Student: The target is an archaeal 5-formyltetrahydrofolate cyclo-ligase: MDIKDYERKVLEMCRDFKTIFIYISKDDEVETRNIIKYLMFSGKRVVVPLSNIEKNEIELSEIGEFELLQKGAYGIDEPKKRIAVTKEDIEIFFVPGRMFDEKGNRKGRGKGYFDRFLEKIKGKKRIVGLCYRHQLMNKLETNEWDIPVDEIILAD

The starting minibinder is: MDDKSIKTIIMLGKDFLKNSPGNLENLKISLDYLKEVLEENPDIPEELRKEIEKIIKKIEKRIKKVEKKQ

Co-folded model of the target and the binder:
């Protein structure tokens, strides 16, 4: 299977970083499972979000290379071994959204999980949104607590 | 697999050699993946095939080093 252009762009962007945060794609989100596989193959530490529904929070977990490679191209549910990692260890963040605009504003599913997660790192760490063209809007209405991304990669 | 994808895999393999701490399990998995790429893509241009083969040989040398220390 060919590596897609946006996947290659993400991989090239990550070359100088050791520890990468990236979401595991669901539903209409830009597909990330192959990117995760390739990042791990290149020796990166890959950190994924785990939703804590009871606390309305995102928790961090590093993915073990054995778990991902043993599953191959089938995808990733959740890491079975939780490896503690802090936001400060992460050098670049790839985040999802239902909608983006060209200024980097994003809207998620309305619960603010990623906005709360990103609050302390905005302005200190690179935050990149992945979106399909149909998710890119002219202008989004935002609230004061919404955290914009620094840049957007179009996946199509 | 097209040439762009092969070149990307070569880039990733070089990054693996630079970044990897030498975990034996990861070395073996990466080795098997690169061998599979060569096997499944017999039409790879020769210059790209040689680059992948160089990476494979470097991984094999690291595996031997790690196994001797165990």
């Amino acid at each position: 299977m060919d590596i897609k252009d946006y996947e290659r762009k993400v991989l090239e962007m990550c070359r100088d970083f050791k520890t990468i945060f990236i979401y595991i794609s669901k539903d209409d989100e830009v597909e990330t499972r192959n990117i995760i596989k390739y990042l791990m193959f290149s020796g990166k530490r890959v950190v994924v979000p785990l939703s804590n529904i009871e606390k309305n929070e995102i928790e961090l977990s590093e993915i073990g290379e054995f778990e991902l490679l043993q599953k191959g191209a089938y995808g990733i549910d959740e890491p079975k071994k939780r490896i503690a990692v802090t936001k400060e260890d992460i050098e670049i963040f790839f985040v999802p959204g239902r909608m983006f605009d060209e200024k980097g504003n994003r809207k998620g599913r309305g619960k603010g999980y990623f906005d709360r997660f990103l609050e302390k790192i905005k302005g200190k760490k690179r935050i990149v949104g992945l979106c399909y063209r149909h998710q890119l809007m002219n202008k989004l209405e935002t609230n004061e607590w919404d955290i914009p991304v620094d840049e957007i990669i179009l996946a199509d | 697999m097209d040439d762009k994808s092969i070149k990307t895999i070569i880039m990733l393999g070089k990054d693996f050699l630079k970044n990897s701490p030498g975990n034996l399990e990861n070395l073996k998995i990466s080795l098997d993946y690169l061998k599979e790429v060569l096997e499944e893509n017999p039409d790879i241009p020769e210059e790209l095939r040689k680059e992948i083969e160089k990476i494979i040989k470097k991984i094999e040398k690291r595996i031997k080093k790690v196994e001797k220390k165990q």

Tutor: Every structure and effect we discuss is a model's prediction, plausible but unverified by measurement.

Student: Would Ser5Leu/Gly13Trp/Ser30Val be a step backward for this binder?

Tutor: Yes, predicted binding worsens greatly, and no reliable pose emerges. In the first helix, binder Ser5 hydrogen-bonds to the backbone of target Ile3, which leucine's side chain cannot do, though any of the three substitutions could be responsible.

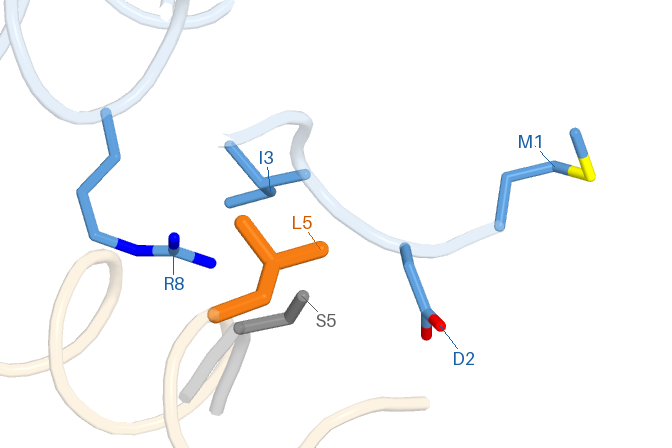
Ser5Leu overlaid on the parent's pose near target Asp2, Ile3 and Arg8, with the old side chain gray, the new one orange and target residues blue. Dashes in these pictures mark polar contacts in a single prediction; the text goes by what most predictions agree on, which may be fewer bonds.

Student: Can Asp15Gln/Phe16Leu/Tyr33Phe be regarded as beneficial?

Tutor: Yes, it is predicted to help, and becomes the parent. Binder position 15 trades its salt bridge with target Arg15 for packing against Arg15 and Ser42. Binder Leu16 keeps the backbone hydrogen bond to target Ser42, and Phe33 still rests on target Phe41. The contacts leave the gain unexplained.

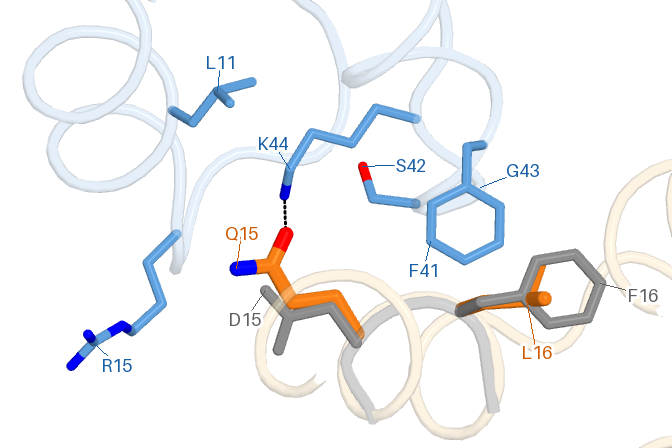
Phe16Leu and Asp15Gln near target Arg15, Phe41 and Ser42.

Student: True or false: Lys4Asn/Asn19Tyr/Leu34Ile weakens the binder.

Tutor: False; predicted binding barely shifts, so the parent stays. Binder Asn4 gives up both packing and charge repulsion with target Arg8. Binder Tyr19 exchanges a hydrogen bond to the target's Ser42 backbone for contact with its Asp16 and Lys18. These trades may cancel.

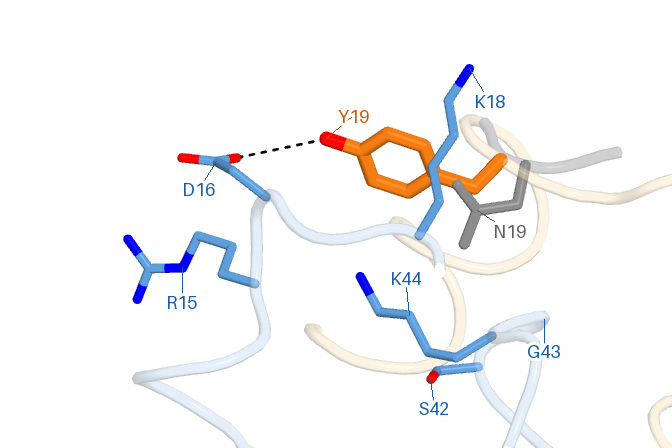
Asn19Tyr near target Asp16, Lys18 and Ser42.

Student: Would Ile9Ser/Gln15Ile/Asn26Asp set the binder back?

Tutor: Yes, far back in the predictions, with no dependable pose. Binder Ser9 puts a polar group near the target's hydrophobic Ile3 and Phe41, while binder Asp26 brings negative charge near target Glu65. Either might hurt.

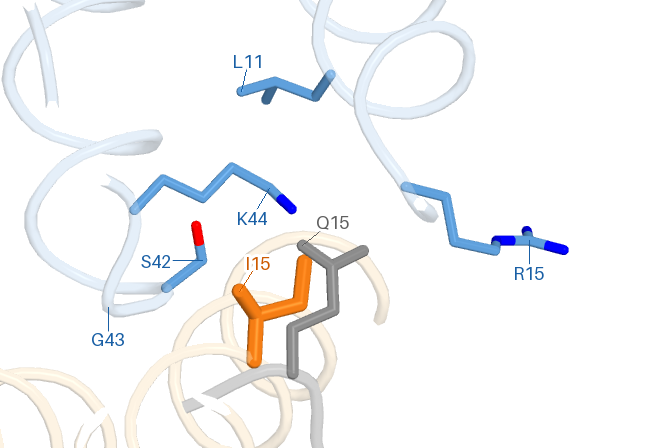
Gln15Ile overlaid on the parent's pose near target Leu11, Arg15 and Ser42.

Student: Does Ile9Val/Lys18Leu/Phe33Leu benefit engagement of the target?

Tutor: No, it is predicted to be strongly detrimental. Binder position 9 still only grazes the target, position 18 stays clear, and Leu33 still meets target Phe41. Losing an aromatic ring there may matter, but the contacts hardly show why.

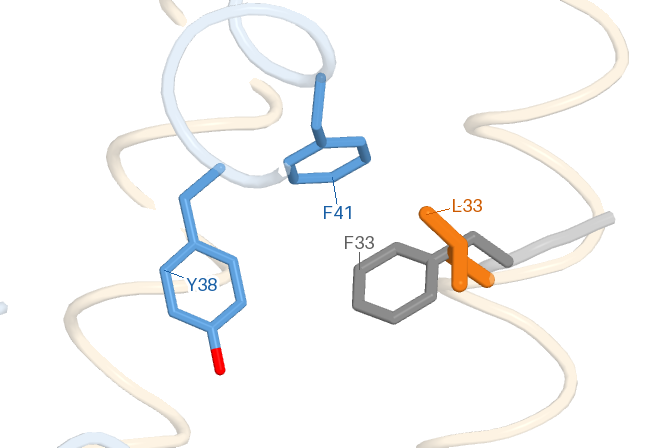
Phe33Leu beside target Tyr38 and Phe41.

Student: True or false: Asn26Arg makes this a weaker binder.

Tutor: False, it is predicted to bind more strongly, and we carry it forward. On the binder's second helix, Asn26 only brushes target Glu65 and Phe66. Arginine forms a salt bridge with Glu65 and hydrogen-bonds to the backbone of target Met40 and Lys44. Its length and several hydrogen-bond donors probably suit this cluster of oxygen atoms.

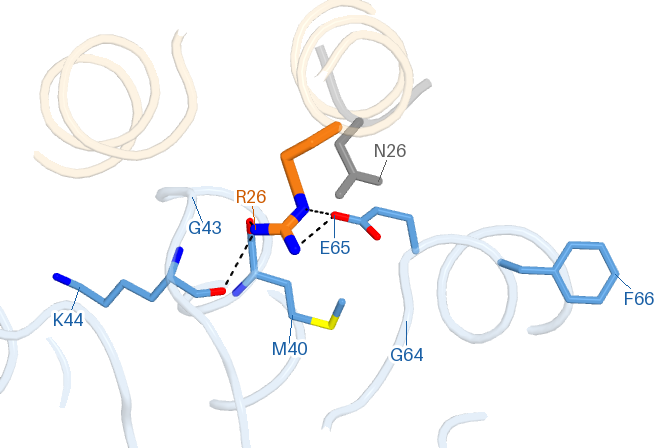
Asn26Arg near target Met40, Lys44 and Glu65.

Student: Would Glu25Lys/Arg26Asn/Leu34Phe be a step backward?

Tutor: Yes, predicted binding worsens. Binder Lys25 removes a repulsion with target Glu65, but Asn26 gives up the arginine's hydrogen bonds and salt bridge, and binder Phe34 loses touch with target Phe41. Undoing the previous gain probably contributes.

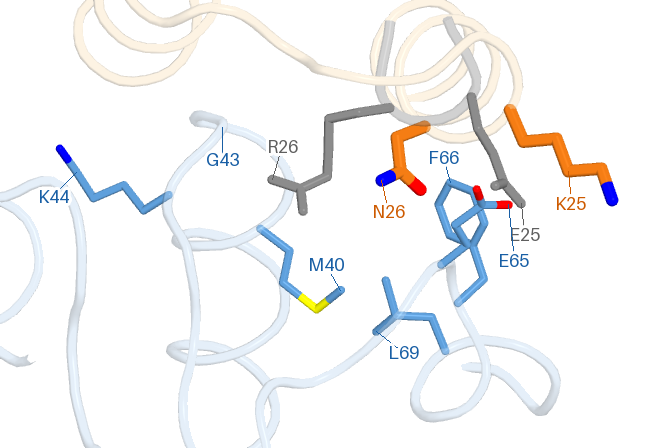
Arg26Asn and Glu25Lys near target Met40, Lys44, Glu65 and Phe66.

Student: Can Leu12Phe be considered beneficial?

Tutor: No, it is highly detrimental in the model. Like the leucine, binder Phe12 sits among target Leu11, Tyr38, Phe41 and Ser42, but nearby binder Gln15 loses its contacts with target Arg15 and Lys44. The rigid ring may fit this hydrophobic site poorly and shift the helix.

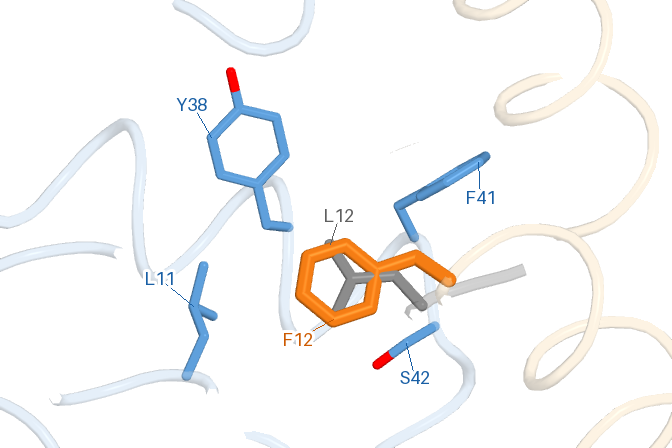
Leu12Phe among target Leu11, Tyr38, Phe41 and Ser42.

Student: True or false: Leu12His/Gln15Leu/Arg26Met weakens binding.

Tutor: True, predicted binding is far weaker, without a credible pose. Binder His12 puts a polar ring in that hydrophobic site, and the side chains of Leu15 and Met26 cannot supply their predecessors' hydrogen bonds. The blame cannot be divided.

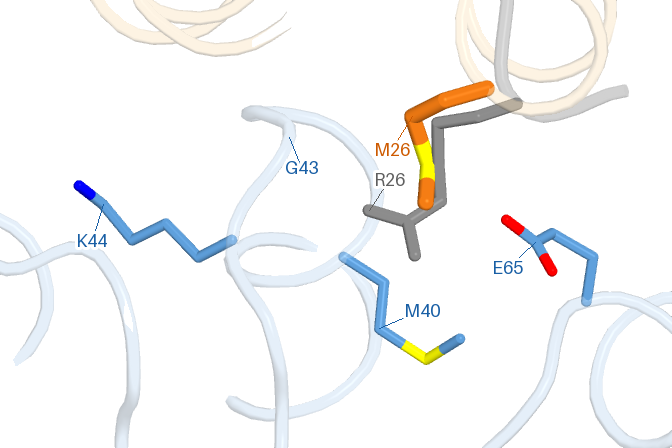
Arg26Met near target Met40, Lys44 and Glu65.

Student: Would Gln15Val/Arg26Lys/Ile29Trp be a move backward?

Tutor: No, the predictions suggest standing still, and we keep the parent. Binder Lys26 retains the salt bridge with target Glu65 but not the backbone hydrogen bonds, and Val15 loses the bond to target Lys44. Binder Trp29 newly reaches target Lys37 and Phe41, perhaps compensating.

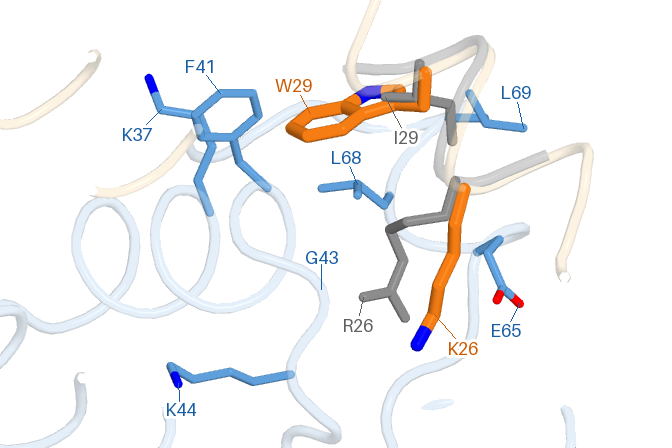
Arg26Lys and Ile29Trp near target Lys37, Phe41, Glu65 and Leu69.

Student: Is Ile9Trp/Leu16Ala/Ser30Met good for engagement?

Tutor: No, the predicted harm is large. Binder Trp9 leaves target Phe41 for Met1, Ile3 and Tyr38. Binder Ala16 and Met30 lose hydrogen bonds to the backbone of target Ser42 and Phe41, respectively. The new packing apparently cannot make up for this.

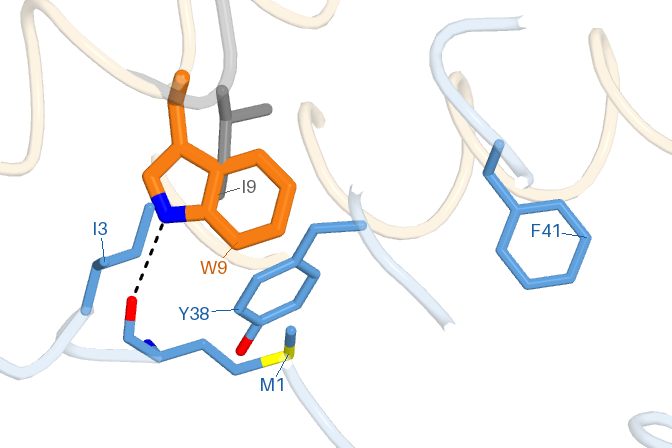
Ile9Trp near target Met1, Ile3, Tyr38 and Phe41.

Student: True or false: Met11Glu/Ile29Glu/Leu34Ala yields a weaker binder.

Tutor: False, predicted binding strengthens, giving a new parent. Binder Glu29 gives up packing on target Leu68 and Leu69 but hydrogen-bonds to the backbone of target Phe66, despite the like charge of Glu65 nearby. Binder Glu11 makes no lasting contact, Ala34 still touches target Phe41, and Ile9 gains target Ile3 and Tyr38. The helices may settle more snugly, but no single substitution can be credited.

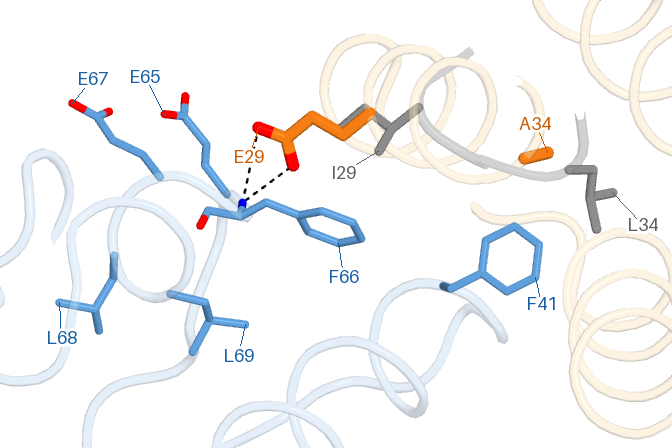
Ile29Glu and Leu34Ala near target Phe41, Glu65 and Phe66.

Student: Would Ile9Ala/Glu25Gln/Ala34Lys be a setback?

Tutor: Yes, predicted binding worsens sharply. Binder Ala9 loses target Tyr38 and Phe41 and scarcely reaches Ile3, while binder Lys34 also leaves Phe41. The lost hydrophobic packing seems to outweigh binder Gln25 relieving repulsion with target Glu65.

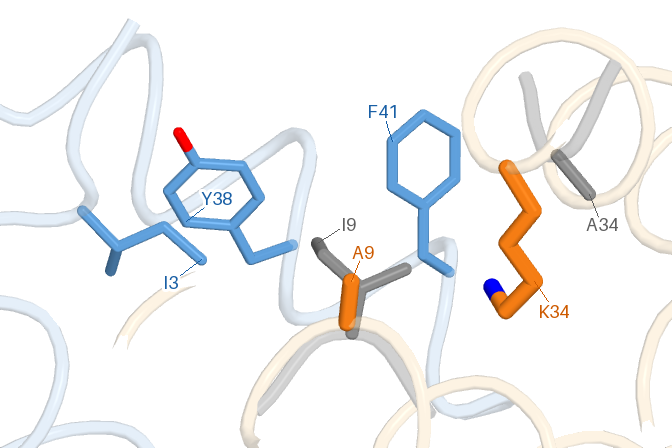
Ile9Ala and Ala34Lys near target Ile3, Tyr38 and Phe41.

Student: Can Asp2Ser/Leu16Gln/Phe33Leu be regarded as helpful?

Tutor: No, it is computed to be very harmful. Binder Ser2 replaces repulsion from target Asp2 with a hydrogen bond. However, binder Gln16 sets a polar group against target Phe41, and Leu33 loses target Tyr38 and Phe66, which suggests that leucine covers too little of this aromatic patch.

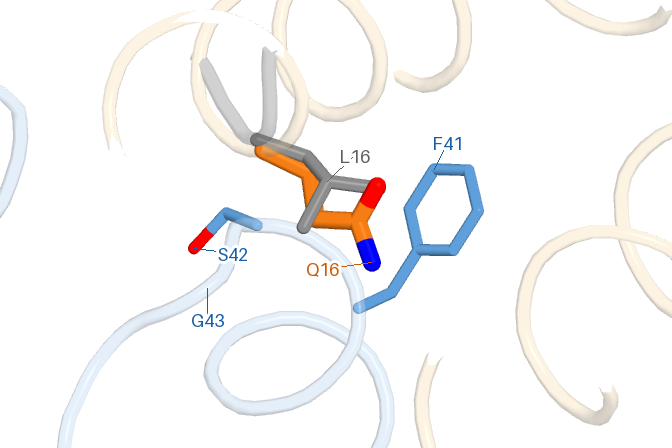
Leu16Gln beside target Phe41, Ser42 and Gly43.

Student: True or false: Asp2Lys/Ile9Trp/Phe33Trp weakens the binder.

Tutor: True, it is predicted to become much weaker. Both tryptophans keep their predecessors' partners, but binder Lys2 lets go of target Asp2, and binder Glu29 loses its bond to the target's Phe66 backbone. The larger rings may crowd the interface.

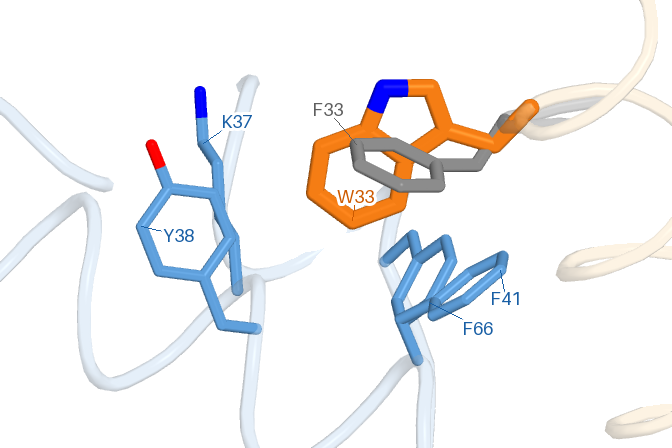
Phe33Trp among target Lys37, Tyr38, Phe41 and Phe66.

Student: Would Leu12His/Leu16Trp/Arg26Ile be a step backward?

Tutor: Yes, a large one in the model, which settles on no pose. Rings replace both binder leucines lying against target Phe41 and Ser42, and Ile26 cannot reproduce the arginine's hydrogen bonds. Each could contribute.

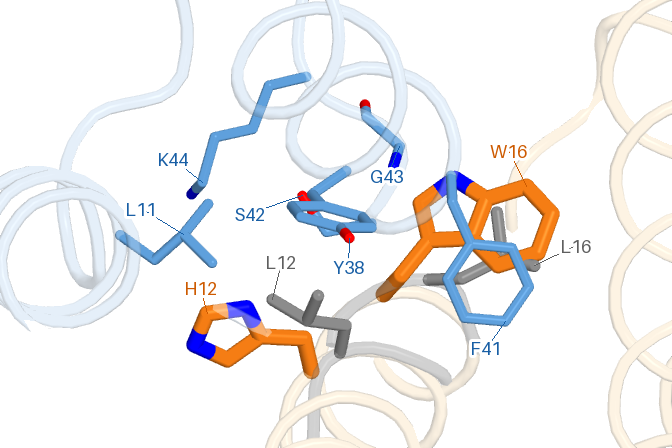
Leu12His and Leu16Trp overlaid on the parent's pose near target Leu11, Tyr38, Phe41 and Ser42.

Student: Does Asn19Phe/Arg26Ser/Ala34Val improve engagement?

Tutor: No, predicted binding deteriorates badly and the pose is uncertain. Binder Phe19 lacks the amide that bonds to the target's Ser42 backbone, and binder Ser26 is probably too short to reach target Met40 and Lys44.

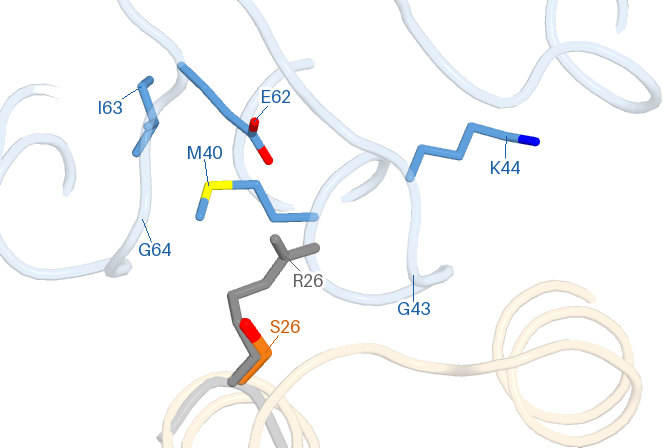
Arg26Ser overlaid on the parent's pose near target Met40, Gly43 and Lys44.

Student: True or false: Asp2Ser/Leu16Ile/Lys54Glu makes binding weaker.

Tutor: True, it is predicted to weaken. Binder Ser2 again hydrogen-bonds to target Asp2, and position 54, on the third helix, stays off the interface. Binder Ile16 keeps its packing but loses the backbone hydrogen bond to target Ser42, perhaps because branching near the main chain disturbs the geometry.

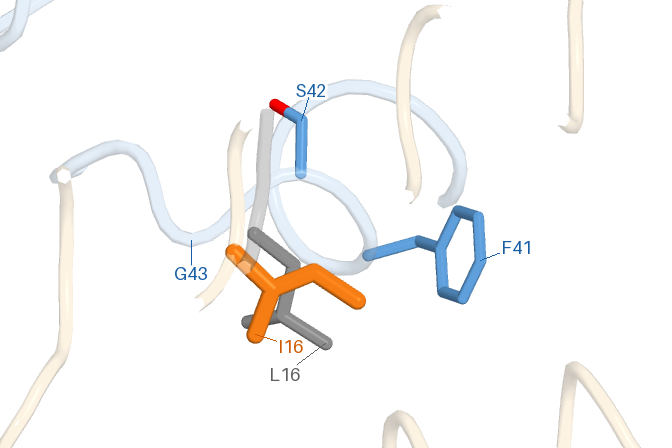
Leu16Ile beside target Phe41, Ser42 and Gly43.

Student: Which design comes out best?

Tutor: The one carrying Met11Glu/Asp15Gln/Phe16Leu/Asn26Arg/Ile29Glu/Tyr33Phe/Leu34Ala. It is predicted to bind far better than the start, with a confidently modelled interface: MDDKSIKTIIELGKQLLKNSPGNLERLKESLDFAKEVLEENPDIPEELRKEIEKIIKKIEKRIKKVEKKQ

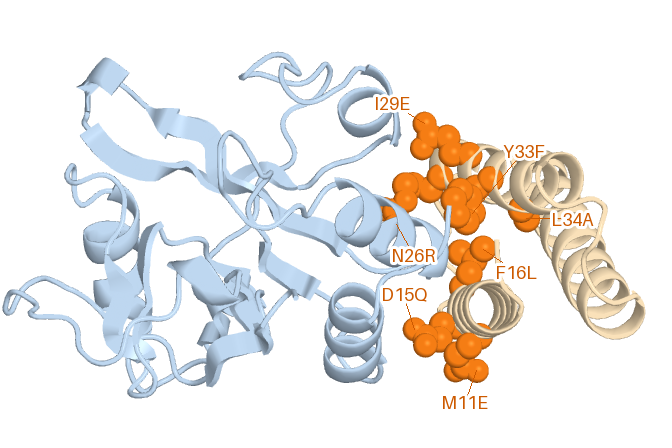
The final complex, with the target pale blue, the binder pale orange and side chains that differ from the start as orange spheres.

Student: What does this target want from a binder?

Tutor: The predictions favor closely fitted hydrophobic side chains around target Tyr38 and Phe41: binder Ile9, Leu12, Leu16 and Phe33, with alanine sufficing at 34. Around them, they favor hydrogen bonds to the target's backbone, from binder Ser5 to Ile3, Asn19 and the main chain of Leu16 to Ser42, Arg26 to Met40 and Lys44, and Glu29 to Phe66. Arg26 keeps those bonds in the final design, though not its salt bridge.

They disfavor rings at binder position 12, resizing Ile9 or Leu16, leucine or tryptophan at 33, and short or uncharged residues at 26. Only Asn26Arg and Leu12Phe appear as lone substitutions, so the other preferences are inferred from combinations and are less certain.